Q: The target is a 2'-5' RNA ligase from Actinomycetes: MGSAYGHPVAEDSALSGLVVLVPEAEPVVGRHRLLLDDNAARGAPAHVTVLFPFAAPSALDEPTLARVARAVGAVPAFDHAFTGTTWFGDDVLWLAPADPAPFRELTDRVSAAFPAHPPFEGRFADVVPHLTVGHRRPRPLLEAAEREVRAELPVRGRATEVALLARDTPDDRWAVRATFPLSRR

The starting design is a 66-residue minibinder: RLLTEAQIAFTLRMMEKEIAGFLDRIRKSSDGEDRERIIQEFRNFLDEMTDYLIGGIPDDDSEYSF

Computed backbone of the complex, before any changes:
């Protein structure tokens, strides 16, 4: 009998992630995300992922956080807009940034600083910046939400920092554990 | 996972809006073939949404949705 399992990697192998929070999107997407997205239901505010999965919470020591700060601090703060909805396959509805380049720059710099934590465990050849509205819900429900969301786009805002979201177990709520400023512009 | 009460209420509210839309489309349909197509879409919508209300959310997470 195999009783010596370490902490199992559940359906989600990561317990932390680096994100740009997008509070400007909350009036448009927040009510939908809370009911259509499991990460939002567990406390993740509206965001664009920079790097996920990141380090286990026990590995988030001061040298690691300082290394994040240096990588993030090399990227100037930037304005953003979300002008449309789109999909991954049939089951992830998300907002697309009008200009994905600065989000990609963040991912490129942070992932280069942490080669042990490739974005999405290396599962995708190209990282696509996105703000999830809903996942793992019936397509008609997501399409209804899409119509309501599209009627309230564009959403405009500004990225000034990256946040570290972490949870200790898959059942815990995501919490902001640290923030890292982008450079001033 | 079964739906929470908040998720049920949200789903029912969205269904009310979508049902009103289907009924309006049926009322405005231009011929019998068009009307039959809209009614079939409506049946499929109701079947899928009632299955969701009964069965809830699958226990499968996608990293990419994060």
């Amino acid at each position: 009998m195999g009783s010596a399992y370490g902490h199992p990697v559940a359906e989600d192998s990561a317990l932390s992630g680096l994100v740009v929070l997008v509070p400007e999107a909350e009036p448009v997407v927040g009510r939908h995300r809370l009911l259509l997205d499991d990460n939002a239901a567990r406390g993740a505010p509206a965001h664009v992922t920079v790097l996920f999965p990141f380090a286990a919470p026990s590995a988030l020591d001061e040298p690691t956080l300082a290394r994040v700060a240096r990588a993030v601090g090399a990227v100037p703060a930037f304005d953003h807009a979300f002008t449309g909805t789109t999909w991954f396959g049939d089951d992830v509805l998300w907002l697309a940034p009008a200009d994905p380049a600065p989000f990609r720059e963040l991912t490129d710099r942070v992932s280069a600083a942490f080669p042990a934590h490739p974005p999405f465990e290396g599962r995708f050849a190209d990282v696509v910046p996105h703000l999830t509205v809903g996942h793992r819900r019936p397509r008609p429900l997501l399409e209804a939400a899409e119509r309501e969301v599209r009627a309230e786009l564009p959403v405009r805002g500004r990225a000034t920092e990256v946040a570290l979201l972490a949870r200790d177990t898959p059942d815990d709520r995501w919490a902001v554990r640290a923030t890292f400023p982008l450079s001033r512009r | 996972r079964l739906l929470t009460e908040a998720q049920i209420a949200f789903t029912l509210r969205m269904m009310e809006k979508e049902i009103a839309g289907f009924l309006d489309r049926i009322r405005k349909s231009s011929d019998g073939e068009d009307r039959e197509r809209i009614i079939q879409e409506f049946r499929n919508f109701l079947d899928e949404m009632t299955d969701y209300l009964i069965g809830g959310i699958p226990d499968d997470d996608s990293e990419y949705s994060f």

Where do they meet?

A: The binder's two helices cover target Leu35, Leu36 and Leu141, a hydrophobic patch bordered by charged residues. Its tail passes target Arg136 and reaches Phe52 and Trp174. All structures and binding effects here are computed from a prediction of the interface, rather than measured.

Q: Binder Tyr52 hydrogen-bonds to target Arg137 and rests against Pro138 and Leu141, while binder Phe66 nestles against target Phe52 and Trp174. Would dropping Tyr52→Val with Phe66→Met mean missing a better binder?

A: No, drop it; predicted binding declines sharply. No reliable placement emerges, and neither substitution can be blamed alone.

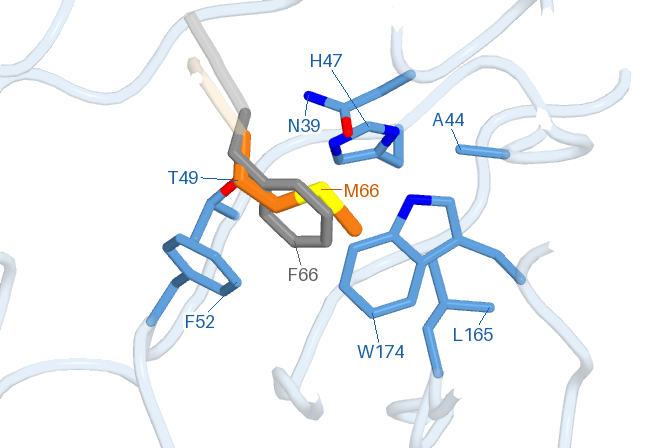
Phe66→Met near target Phe52 and Trp174, with the old side chain gray, the new one orange and target residues blue. Only one of the repeated predictions is pictured each time, with dashes for its possible hydrogen bonds; the description keeps to bonds found in a majority of the models.

Q: Give a verdict on Tyr52→Ala alone, removing that ring from target Arg137: tighter, looser or the same?

A: Much looser, as modelled, with no dependable pose. Alanine is probably too short to cover the patch.

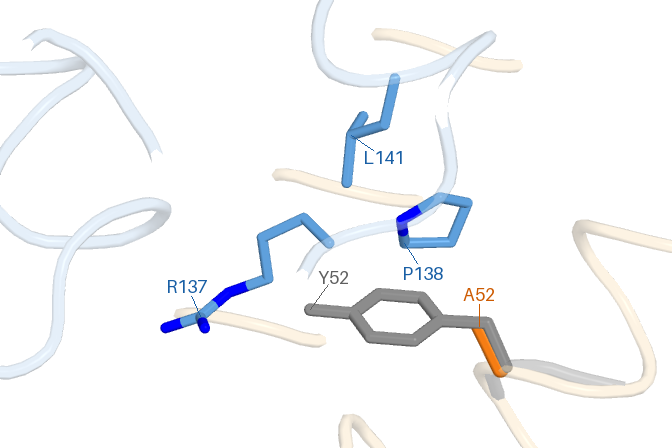
Tyr52→Ala, overlaid on the parent's pose, by target Arg137, Pro138 and Leu141.

Q: Binder Asp61 forms a salt bridge with target Arg136. Is Asp61→Asn with Tyr52→Ala predicted to bind more strongly?

A: No, it appears far weaker, and its placement is uncertain. Tyr52→Ala does that alone, so the asparagine's effect is unclear.

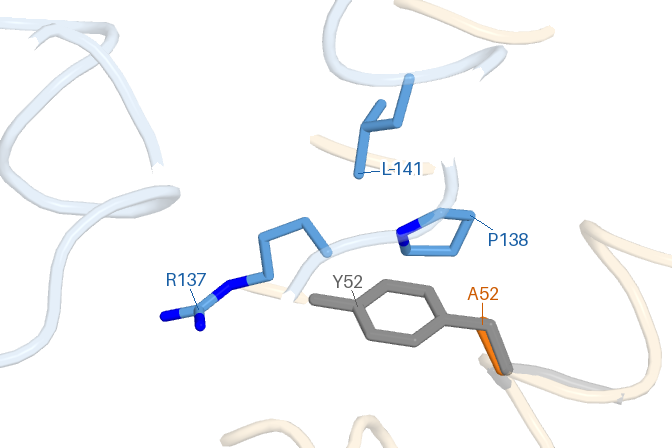
Tyr52→Ala from this pair, overlaid on the parent's pose, near target Arg137 and Leu141.

Q: Binder Arg13, on the first helix, pairs with target Glu148. Should I prioritize Arg13→Glu?

A: Yes; predicted binding rises. Glu13 bridges to target Arg31 instead, and an acid may better suit this arginine-rich surface. This candidate becomes the parent sequence, the basis for subsequent substitutions and comparisons.

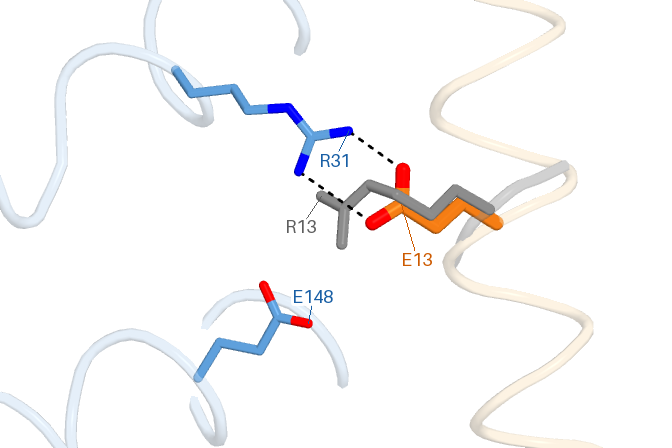
Arg13→Glu with target Arg31 and Glu148.

Q: Rank Tyr52→Asp, replacing the ring beside target Arg137, against the parent sequence.

A: The parent is predicted to bind far more strongly. The candidate has no convincing pose, suggesting that an opposite charge cannot replace the ring's packing.

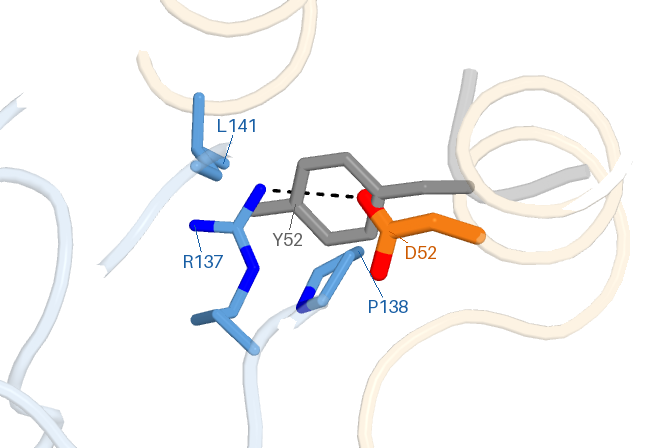
Tyr52→Asp beside target Arg137, Pro138 and Leu141.

Q: Ser62, in the binder's tail, has no steady target contact in this parent. Would I miss anything by dropping Ser62→Ile?

A: No; computed binding declines. Ile62 finds no steady partner either, while binder Glu13 loses target Arg31 and binder Met14 loses target Glu148. Local contacts don't explain those distant losses.

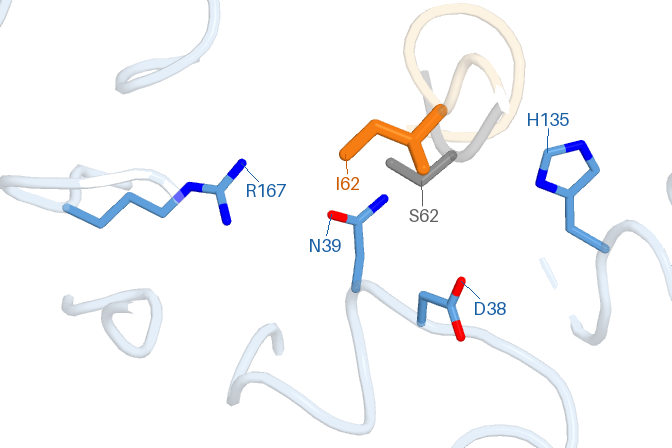
Ser62→Ile near target Asp38 and His135.

Q: What's the verdict on Tyr52→Asn, a neutral replacement for the ring on target Pro138 and Leu141?

A: Much looser in the prediction, without a trustworthy placement. A short polar group probably covers those residues poorly, even when uncharged.

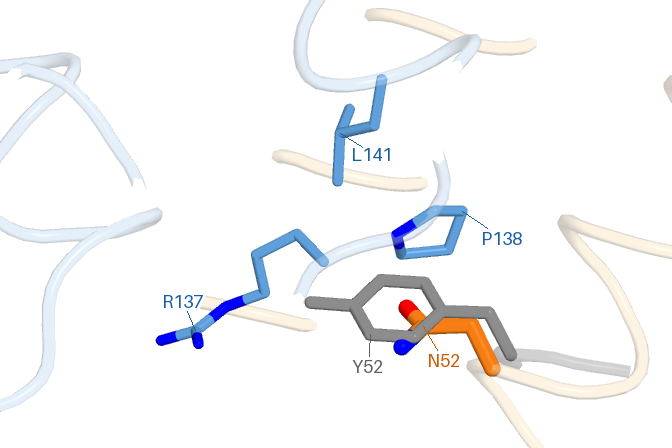
Tyr52→Asn with target Arg137, Pro138 and Leu141.

Q: Binder Phe10 touches target His32, Leu35 and Leu36, and binder Ile57 leans on target Arg137. Is Phe10→Ile with Ile57→Asp predicted to bind more strongly?

A: No, it appears far weaker, with no reliable pose. Either substitution could cost hydrophobic packing, but their effects can't be separated.

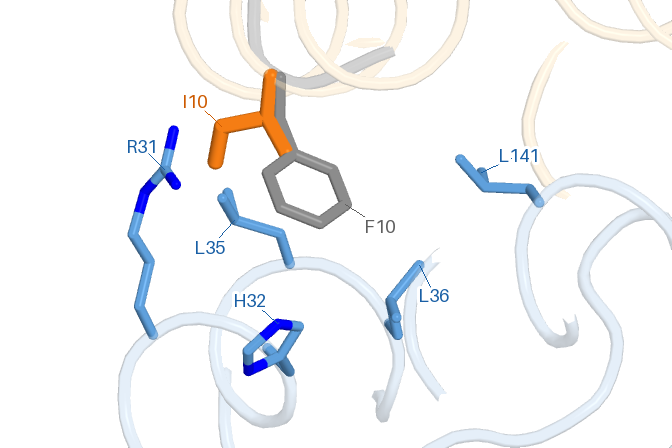
Phe10→Ile, overlaid on the parent's pose, near target His32, Leu35 and Leu36.

Q: Should I prioritize Tyr52→Met, which gives up the hydrogen bond to target Arg137?

A: Yes; predicted binding rises, making this the parent sequence. Met52 still lies against target Pro138 and Leu141, suggesting that nonpolar coverage matters more than that bond. Binder Gln7 also gains a hydrogen bond to the backbone of target Leu34.

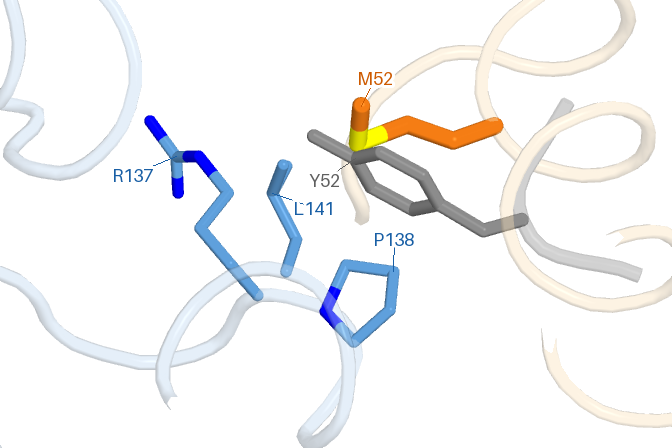
Tyr52→Met beside target Arg137, Pro138 and Leu141.

Q: How does Met52→Glu, at that contact with target Pro138 and Leu141, rank against the parent sequence?

A: The parent is far stronger as modelled, and the candidate's placement is uncertain. Glutamate has similar reach, so charge on a nonpolar patch is the likely problem.

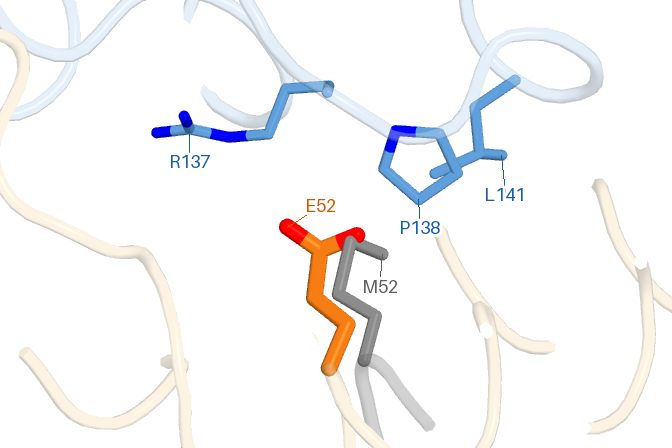
Met52→Glu near target Pro138 and Leu141.

Q: Binder Glu48, on the second helix, touches target Pro138 and Pro140. Would dropping Glu48→Leu lose me a better binder?

A: No; predicted binding declines. Leu48 adds contact with target Leu141, but the pose shifts. Binder Arg1 loses its salt bridge to target Asp38, and binder Met52 leaves target Pro138, perhaps outweighing the gain.

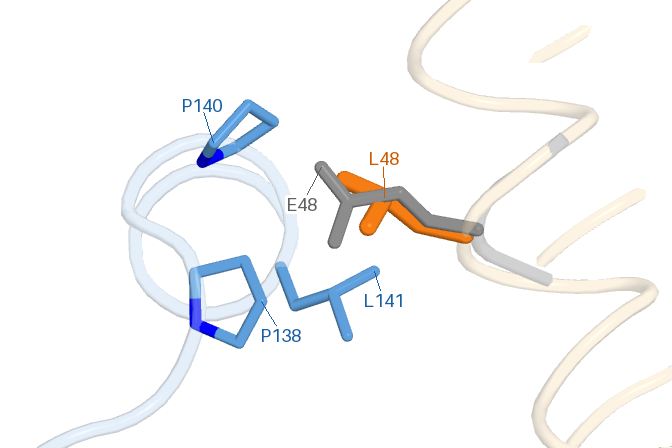
Glu48→Leu by target Pro138, Pro140 and Leu141, with the old binder laid onto the new pose.

Q: Binder Glu18 touches target Ala144 and pairs with Arg147. Is Glu18→Arg tighter, looser or the same?

A: Much looser by prediction, with no dependable pose. The reversal probably turns a salt bridge into repulsion.

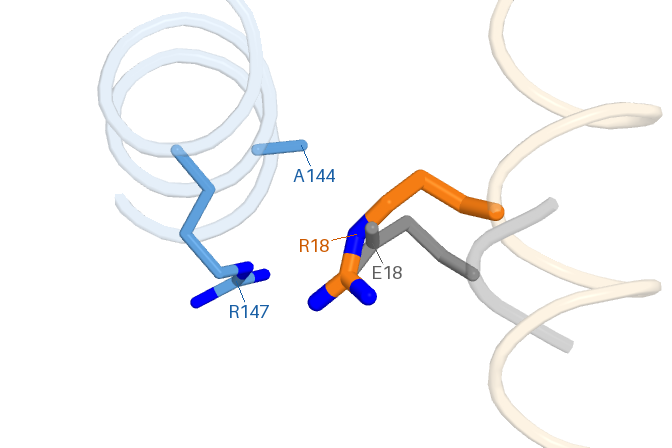
Glu18→Arg with target Ala144 and Arg147.

Q: Binder Phe10 now lies against target Arg31, His32 and Leu35. Is Phe10→Trp predicted to bind more strongly?

A: No, it appears far weaker. Trp10 keeps only target Leu35, and binder Gln7 loses its hydrogen bond. The double ring may be too bulky here.

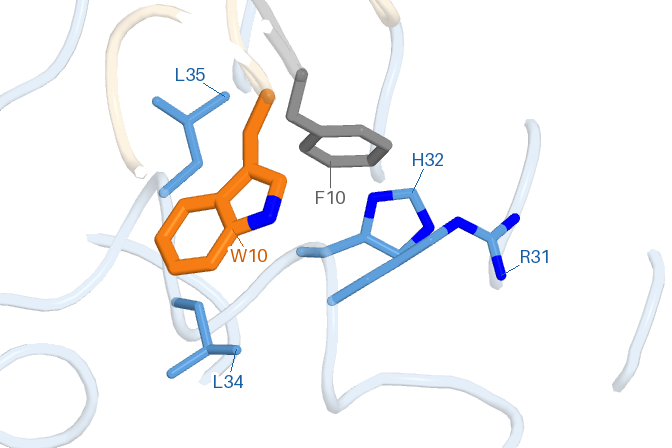
Phe10→Trp near target Arg31, His32 and Leu35.

Q: Binder Asn44 only grazes target Pro140. Should I prioritize Asn44→Trp?

A: There's no particular reason to; predicted binding is about unchanged, so the parent stays. Trp44 meets target Arg139 and Pro140, but binder Glu48 loses target Pro138, possibly an even trade.

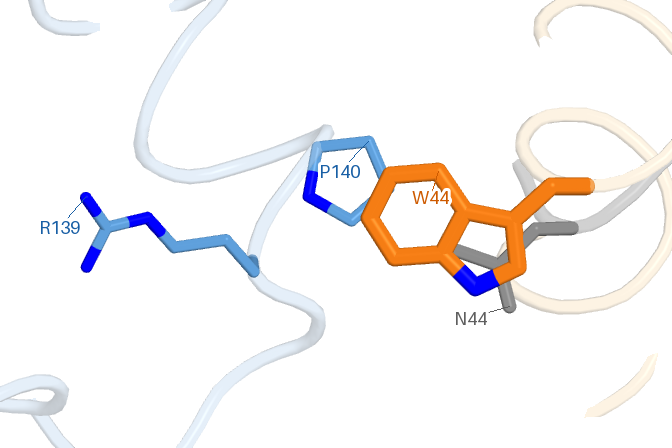
Asn44→Trp beside target Arg139 and Pro140.

Q: Binder Met52 covers target Pro138 and Leu141, and binder Tyr64 touches target Arg123. Rank Met52→Tyr with Tyr64→Ser against the parent sequence.

A: The candidate is predicted to be stronger and becomes the parent sequence. Tyr52 regains its hydrogen bond to target Arg137, Ser64 just brushes target Phe120, and binder Glu63 gains a salt bridge with target Arg167. Methionine's earlier advantage hints that the serine helps, but no candidate isolates it.

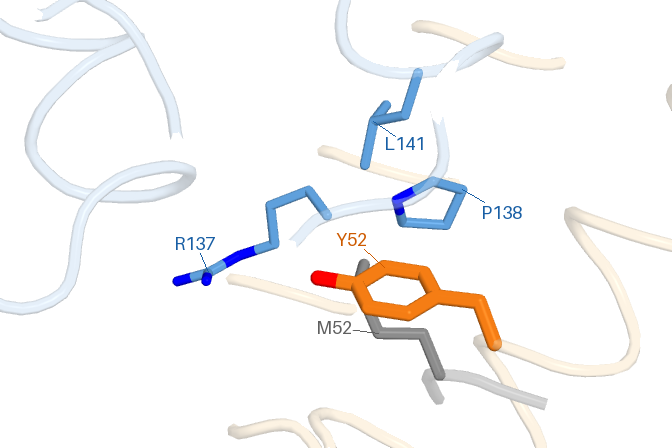
Met52→Tyr with target Arg137, Pro138 and Leu141.

Q: Binder Met14 sits against target Leu141, Ala144, Ala145 and Glu148. I'm tempted to drop Met14→Lys. Would I miss a better binder?

A: No, drop it; computed binding declines. Lys14 forms a salt bridge with target Glu148, but loses Ala145 and approaches the positive Arg31. This spot seems to prefer a nonpolar side chain.

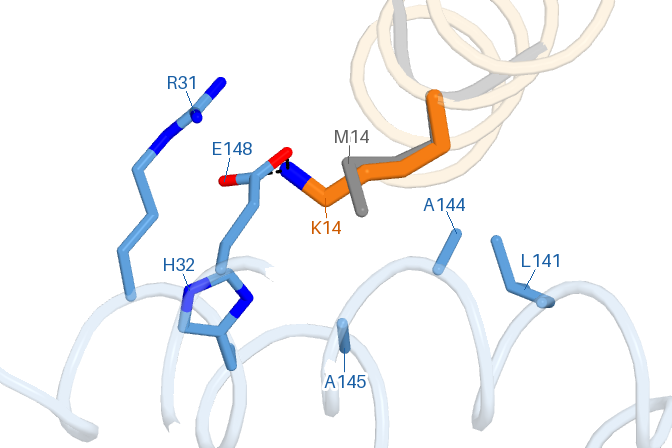
Met14→Lys among target Arg31, Leu141 and Glu148.

Q: Binder Phe10 currently contacts target Arg31, His32, Leu35 and Leu36. What's the verdict on Phe10→Tyr?

A: Tighter, as modelled, so this becomes the parent sequence. Tyr10 hydrogen-bonds to target His32 and packs against Leu35, Leu36 and Leu141. The hydroxyl probably adds a polar anchor while preserving the single ring's fit.

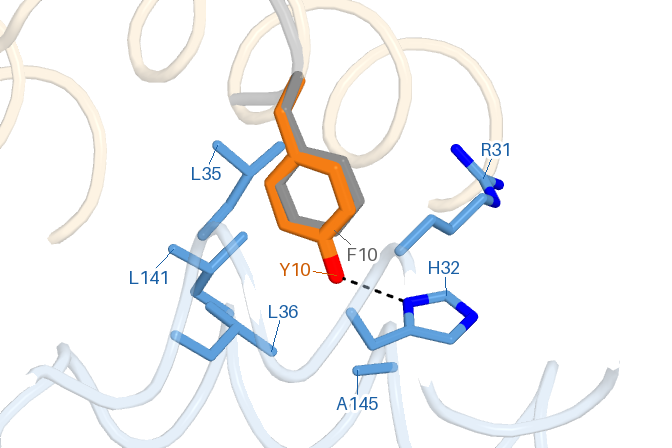
Phe10→Tyr near target His32, Leu35, Leu36 and Leu141.

Q: Binder Phe66 fits among target Val19, Asn39, Thr49, Phe52 and Trp174. Is Phe66→Ile predicted to bind more strongly?

A: No, it appears comparable, and the parent stays. Ile66 keeps a backbone hydrogen bond to target Thr49 and touches Asn39, Phe52, Leu165 and Trp174, so an aromatic ring may be dispensable.

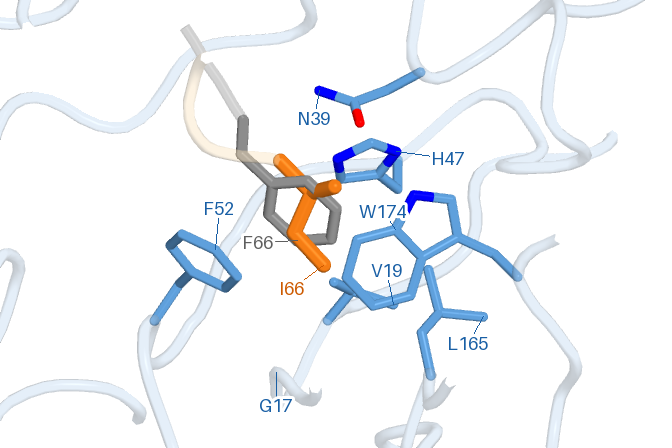
Phe66→Ile among target Phe52, Leu165 and Trp174.

Q: Which candidate ranks best overall?

A: The one carrying Phe10→Tyr, Arg13→Glu and Tyr64→Ser, predicted to bind far better than the start: RLLTEAQIAYTLEMMEKEIAGFLDRIRKSSDGEDRERIIQEFRNFLDEMTDYLIGGIPDDDSESSF

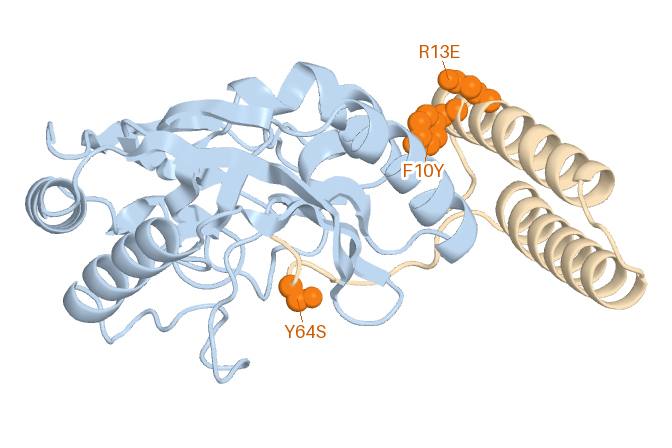
The final complex, with the target pale blue, the binder pale orange and side chains that differ from the start as orange spheres.

Q: What does this target want from a binder?

A: The predictions favor a closely fitted hydrophobic center. That means tyrosine at binder position 10, against target His32 and the neighboring leucines, methionine at 14, and tyrosine or methionine at 52, over target Pro138 and Leu141. Around it, they favor glutamates at binder positions 13 and 18, facing target Arg31 and Arg147. In the binder's tail, phenylalanine or isoleucine suits position 66, and serine at 64 does well alongside Tyr52.

They most strongly disfavor alanine, asparagine or an acid at binder position 52, tryptophan at 10 and arginine at 18. Lysine at 14, leucine at 48 and isoleucine at 62 also weaken predicted binding. An added contact seems to help little when it disturbs those already in place.